Nanobody variants against a bacterial RNA-binding protein

The site on this bacterial RNA-binding protein mixes small and aliphatic side chains with charged ones. A binder must cover the nonpolar surface without stranding charges or backbone groups that water would otherwise solvate.

Target sequence: MNECDMRVGSIVLSTQGRDKGNYFLVVAVEKGFVYLADGGMRKLSQPKKKNVRHVSDSGKVVDAIAVKLLAKQKVFDSEVKSALRQFQQESGE

Starting nanobody: EVQLVESGGGLVQPGGSLRLSCAASGVTGPILIAGWFRQAPGKGREFVATHITVGGNRRTNYADSVKGRFTISRDNAGNSVYLQMNSLRAEDTAVYYCLFIVGRGGLTSENIAYWGQGTQVTVSS

Co-folded model of the target and the binder:
């Protein structure tokens, strides 16, 4: 089982379901599952649980947000939204 | 039992320097993240700096407000973290907390965060 490829703070692409093609930030990881938010439609307060097989790792980790999440410090939805927007601009997507 | 012992805080004039230290004992897993947060009176706890070691990769990150002035480092054993603070300003006045995140191989929700009790840094004429 491939449970350790994605990390808290990783940017991932959804590959299944209604949100296929959208980028998200991983806010929590369980064995076989990730919890996703984008700071917009999918807010930090109500992350979406997805099977790891239904997301693709972009290879980008937002370290400052990762540290805050793991340390249970406040992260604003606007921080997540900005990080995703910046990533998409840098990747030309 | 994990214990974090902080030192190096104090009173300093603007433009001065301080070096904060935080030593961990009782750690039974890899320290994936070592870092510093700070809290000024009446404000929330603010990210300052972090040193991340995951999967053989080492990365440092700094808050914009301290970039170029503060340097985070870890000793070779990885059980101590330091914050070199140069060109200190009045707005750096805060209680500084060290943070260790001890993991089970990766940056997962099962990692345990440990905090120090804080050390006061006061930058004043």
């Amino acid at each position: 089982m491939n449970e350790c490829d994605m990390r808290v703070g990783s940017i991932v692409l959804s590959t299944q379901g209604r949100d296929k093609g959208n980028y998200f930030l991983v806010v929590a990881v369980e064995k076989g599952f990730v919890y996703l938010a984008d700071g917009g439609m999918r807010k930090l307060s109500q992350p979406k649980k997805k099977n790891v097989r239904h997301v693709s790792d972009s290879g980008k980790v937002v370290d400052a947000i990762a540290v805050k999440l793991l340390a249970k410090q406040k992260v604003f939805d606007s921080e997540v939204k900005s990080a995703l927007r910046q990533f998409q601009q840098e990747s030309g997507e | 039992e994990v214990q974090l012992v902080e030192s190096g805080g104090g009173l300093v004039q603007p433009g001065g320097s301080l070096r904060l230290s935080c030593a961990a004992s009782g750690v039974t897993g890899p320290i994936l993240i070592a870092g510093w947060f700070r809290q000024a009176p009446g404000k929330g706890r603010e990210f300052v700096a972090t040193h991340i070691t995951v999967g053989g990769n080492r990365r440092t990150n700094y808050a914009d407000s301290v970039k170029g002035r503060f340097t985070i480092s870890r000793d070779n054993a990885g059980n101590s973290v330091y914050l070199q603070m140069n060109s200190l300003r009045a707005e750096d006045t805060a209680v500084y907390y060290c943070l260790f995140i001890v993991g089970r191989g990766g940056l997962t929700s099962e990692n345990i965060a440990y905090w120090g009790q804080g050390t006061q840094v006061t930058v004043s004429s």

Both chains are numbered sequentially, not by an antibody convention. The target site comprises helical D63, A66, V67, K68, L70 and A71, strand residues A28, V29 and V61, and loop residues R7, V8 and Q73. All structures and binding effects here are computed, and none is measured. Each candidate carries one or more swaps in the nanobody and is compared with the parent, the best design up to that point.

(1) T50N and R59K in CDR2, with T108F in CDR3, are predicted to diminish binding sharply. In the parent, T50 rests against target V67, R59 forms a salt bridge with target D63, and T108 grazes target V8, V29 and L70. The candidate cannot be placed reliably on the target, and the three effects cannot be separated.

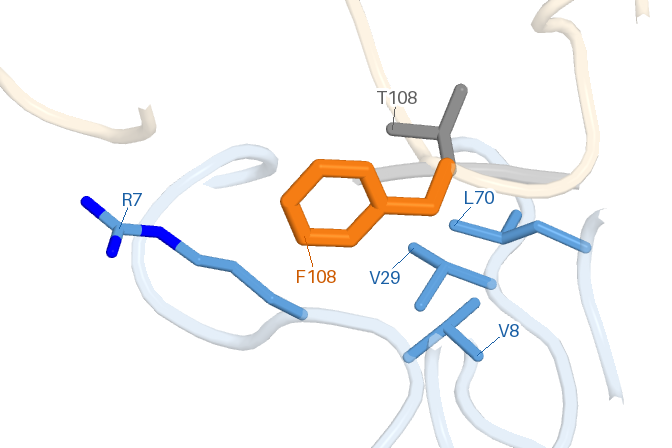
T108F on the parent's pose near target R7, V8, V29 and L70, with the old side chain gray, the new one orange and target residues blue. Dashes in these pictures mark polar contacts in a single prediction; the text goes by what most predictions agree on, which may be fewer bonds.

(2) I52E in CDR2 is predicted to diminish binding greatly. I52 lies against target D63 and V67, whereas the candidate has no dependable pose. Glutamate plausibly both removes nonpolar cover and brings a negative charge next to D63.

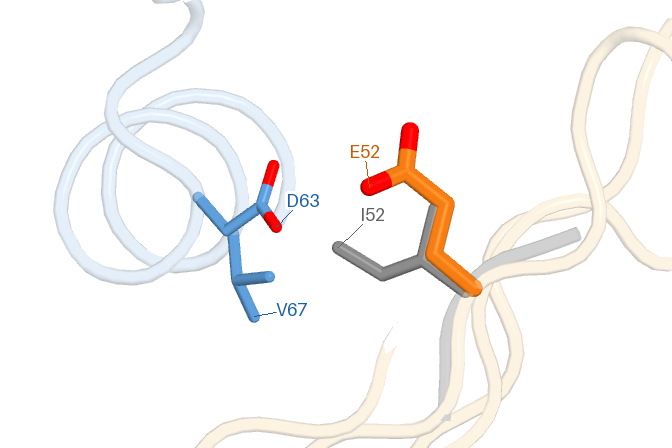
I52E on the parent's pose, with target D63 and V67.

(3) Combining V54Y and R59F in CDR2 with S109Q in CDR3 is predicted to diminish binding severely. V54 has no regular target contact, but R59 pairs with target D63 and S109 hydrogen-bonds to the backbone of target V29. No reliable complex emerges. Phenylalanine cannot form a salt bridge, though that is only one possible cause.

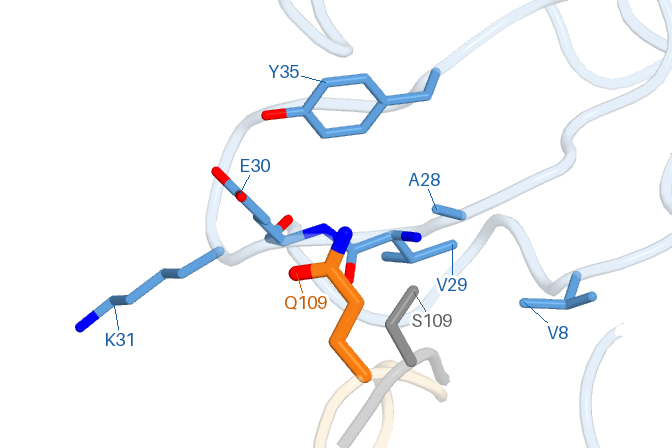
S109Q on the parent's pose, near target A28, V29 and E30.

(4) R59K in CDR2, with I101E and L107I in CDR3, is predicted to diminish binding by a wide margin. The parent's I101 and L107 both touch target L70, and L107 shares a backbone hydrogen bond with target V8. The candidate's placement is uncertain. A carboxylate beside L70 is a likely liability, but it is not tested alone.

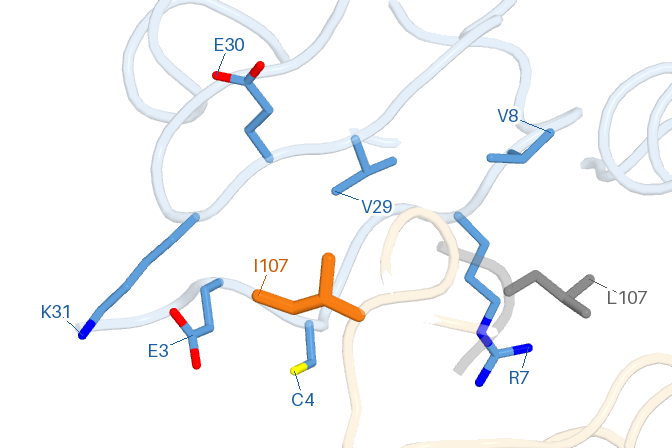
L107I on the parent's pose, near target R7, V8 and V29.

(5) G29L in CDR1, with G106Y and L107Y in CDR3, is predicted to boost binding. Y106 reaches target R7, where glycine makes no lasting contact. Y107 keeps the V8 backbone bond and L70 contact, adds packing against target R7, V8, V61 and A66, and hydrogen-bonds to D63. A ring tipped with a hydroxyl seems to suit this mixed surface, although no swap is isolated. Binder position 29 stays out of contact, and S109 loses its hydrogen bond. All three swaps enter the new parent.

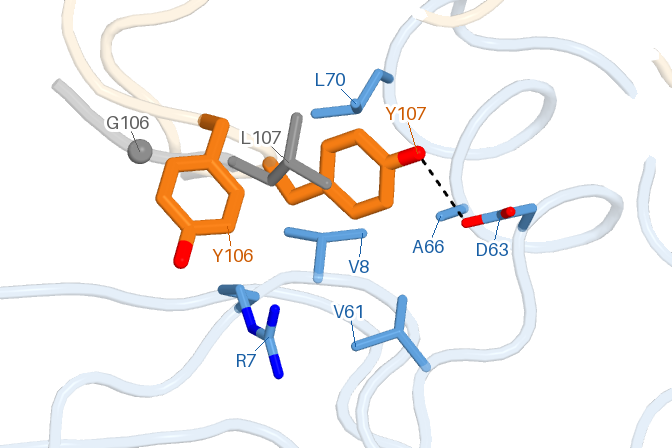
L107Y and G106Y, with target R7, V8, V61, D63, A66 and L70.

(6) R58Y in CDR2 is predicted to leave binding essentially unchanged. Neither side chain engages the target consistently, which probably explains the tolerance. The parent keeps R58.

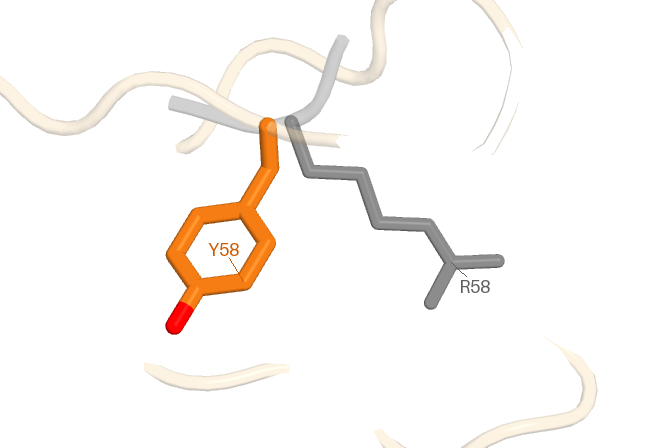
R58Y, with no target residue close enough to draw.

(7) I52N in CDR2, with T108F and A113I in CDR3, is predicted to diminish binding steeply. In the parent, I52 meets target D63, T108 brushes V29 and L70, and A113 sits against A71. The candidate finds no trustworthy pose. Added polarity at 52 or crowding by either larger side chain could be responsible.

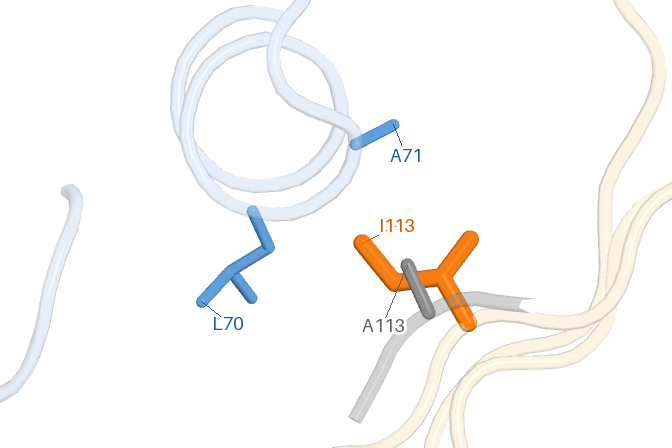
A113I, with target L70 and A71.

(8) I52P alone is predicted to diminish binding. Proline gives up this CDR2 position's contact with target D63, while the R59 salt bridge and the packing of Y107 against target V8 also disappear. Isoleucine may therefore help position other contacts, or proline may distort the loop.

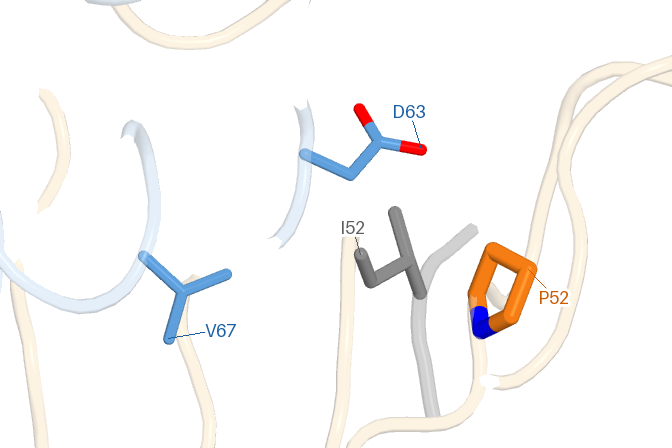
I52P, with target D63 and V67.

(9) The CDR3 swap L99Y is predicted to diminish binding. Leucine touches target A71, whereas tyrosine meets V67 instead, and Y107 loses its hydrogen bond to D63. The larger ring may alter how the nanobody sits on the helix.

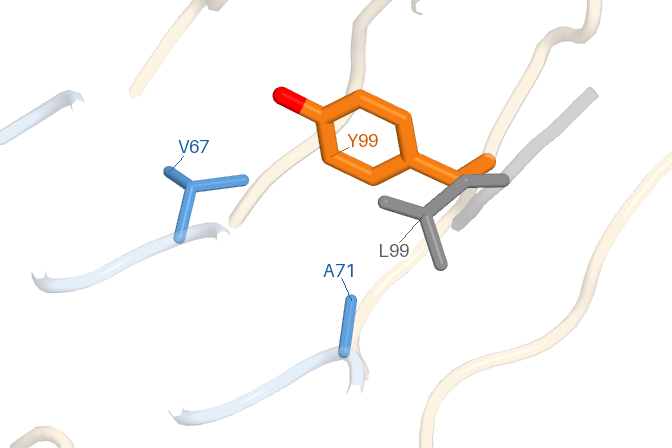
L99Y, with target V67 and A71.

(10) S109N, also in CDR3, is predicted to boost binding. Serine and asparagine both only skim target V29 in this comparison, so the contacts do not explain the gain. N109 is carried forward.

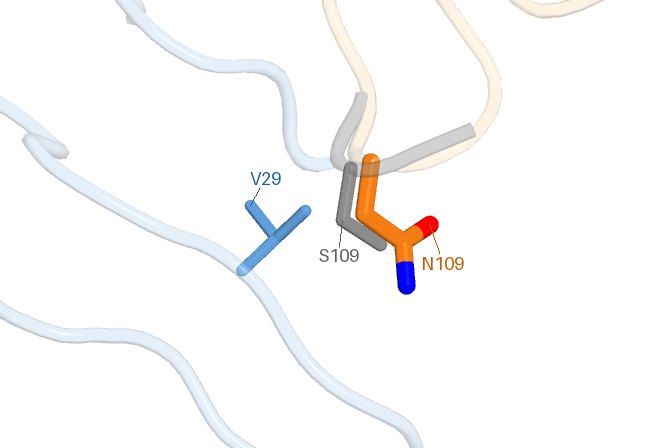
S109N, with target V29.

(11) R58Y in CDR2, joined by E110N and I112K in CDR3, is predicted to diminish binding. None of these positions regularly touches the target, before or after. Yet Y107 loses its backbone bond with target V8 and its packing against V8 and V61, while framework N61 gains contact with target D63. Since R58Y was neutral in an earlier parent, an indirect effect of the CDR3 swaps on loop shape seems likelier.

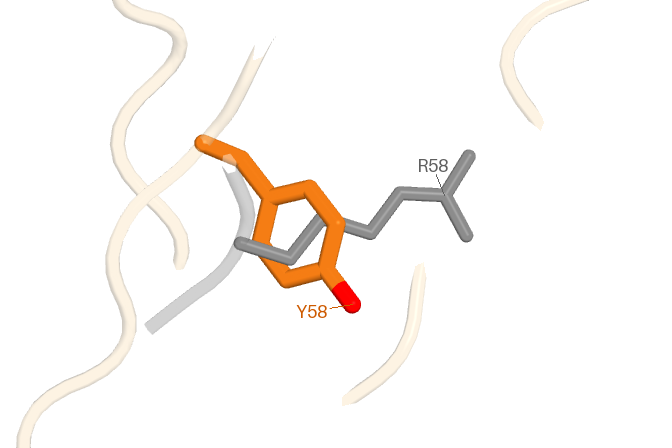
R58Y, with no target residue within drawing range.

(12) With R104E in CDR3, binding is predicted to stay about the same. Neither residue holds a target contact, which is consistent with the charge reversal mattering little. R104 is retained.

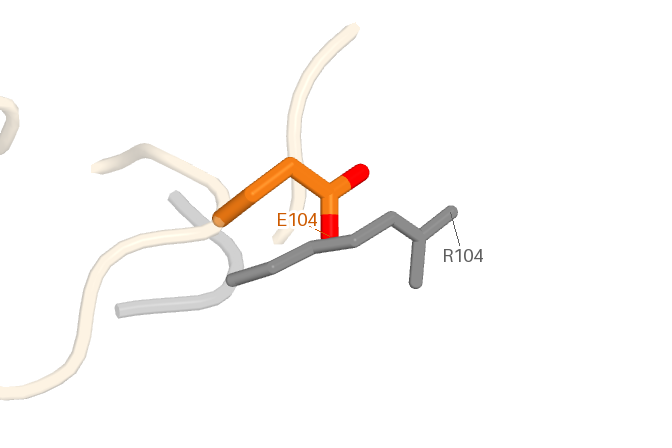
R104E, with no target residue near enough to show.

(13) T108E in CDR3 is predicted to diminish binding drastically. Threonine now nestles against target V29, which glutamate hardly reaches. A charge may be unwelcome beside this nonpolar residue, but the small contact change does not fully account for so large a loss.

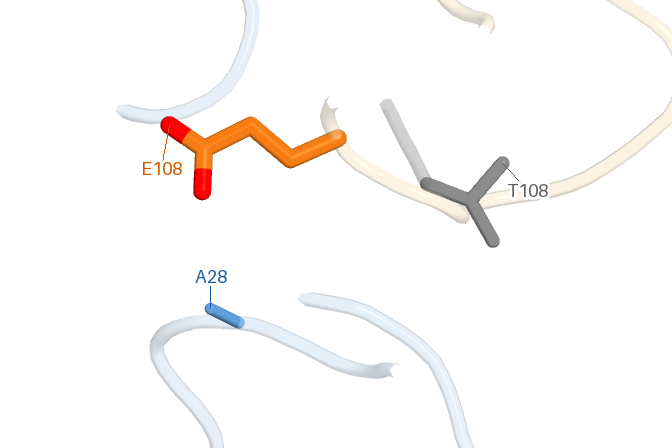
T108E, with the parent laid onto the candidate's pose, near target A28.

(14) Shortening I33 in CDR1, through I33V, is predicted to boost binding. Valine preserves the contact with target V67. Elsewhere, I101 gains contact with V67 and Y107 packs against D63, while T50 leaves V67. Removing one carbon may let CDR3 settle closer to the helix. This candidate becomes the parent.

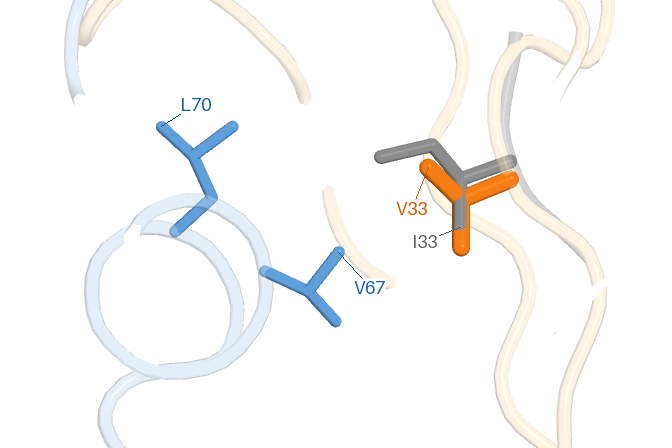
I33V, with target V67 and L70.

(15) Together, the CDR3 swaps Y106P, Y107W and N111A are predicted to diminish binding heavily. P106 only grazes target R7 and V29, and A111 scarcely keeps asparagine's contact with L70. W107 lies against target E30 and K31, abandoning all of tyrosine's contacts, including both hydrogen bonds. The indole may not fit that site, though the accompanying proline could also redirect the loop.

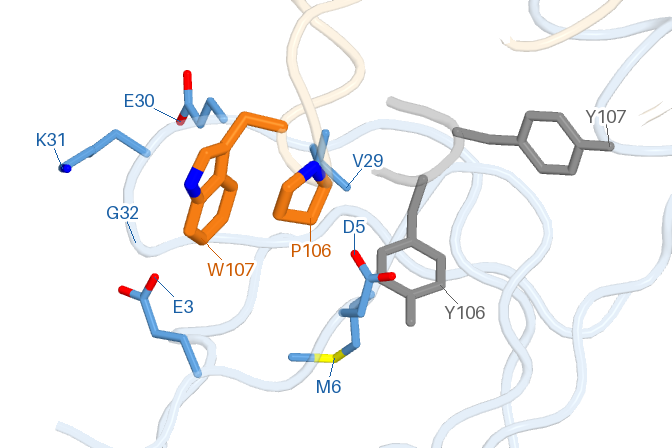
Y107W and Y106P, with the parent laid onto the candidate's pose, near target V29, E30 and K31.

(16) I52F in CDR2, with I101V and Y106D in CDR3, is predicted to diminish binding substantially. F52 adds target V67 to its D63 contact, V101 keeps L70 but loses V67, and D106 leaves R7 to brush V29. The pose shifts, bringing binder T50, V54 and N61 onto target V67, R7 and D63, respectively. Y107 loses its V8 backbone bond and its packing against V8 and V61, and the new contacts evidently fail to compensate.

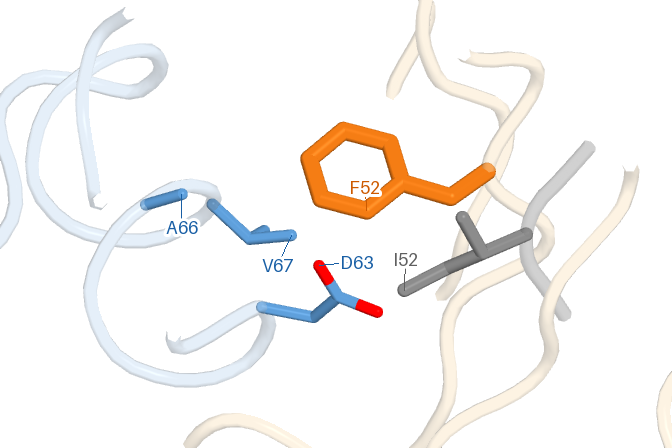
I52F, with target D63, A66 and V67.

The best design is candidate 14, carrying G29L, I33V, G106Y, L107Y and S109N. It is predicted to bind far better than the starting nanobody, and its interface is modelled with moderate confidence.

Final sequence: EVQLVESGGGLVQPGGSLRLSCAASGVTLPILVAGWFRQAPGKGREFVATHITVGGNRRTNYADSVKGRFTISRDNAGNSVYLQMNSLRAEDTAVYYCLFIVGRGYYTNENIAYWGQGTQVTVSS

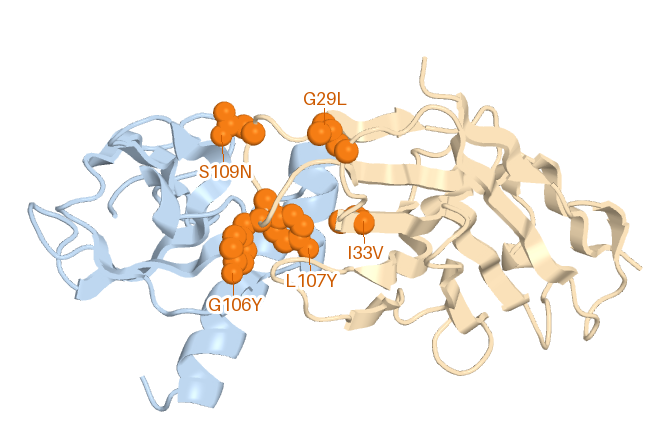
The final complex, with the target pale blue, the nanobody pale orange and side chains that differ from the start as orange spheres.

The predictions favor a binder that covers the target's helix with modestly sized nonpolar side chains: V33 and I101 on V67, I101 on L70, and L99 and A113 on A71. Framework F37, R45 and W115 gather around target Q73, and N111 also touches L70. At target D63, the preferred arrangement combines packing from I52, a salt bridge from R59 and a hydrogen bond from Y107. That tyrosine also spans target V8, V61, A66 and L70 and pairs with the V8 backbone, while aromatic Y106 covers R7. Beside target V29, the predictions favor threonine at 108 and asparagine at 109, which hydrogen-bonds to the V29 backbone in the final model.

They disfavor glutamate at 52 or 108, proline at 52 and tyrosine at 99. Every candidate replacing R59 also fares poorly, though always with other swaps present. Noncontacting positions 58 and 104 tolerate the swaps tried, but changes within CDR3 warrant caution even away from the target, since they may dislodge Y107.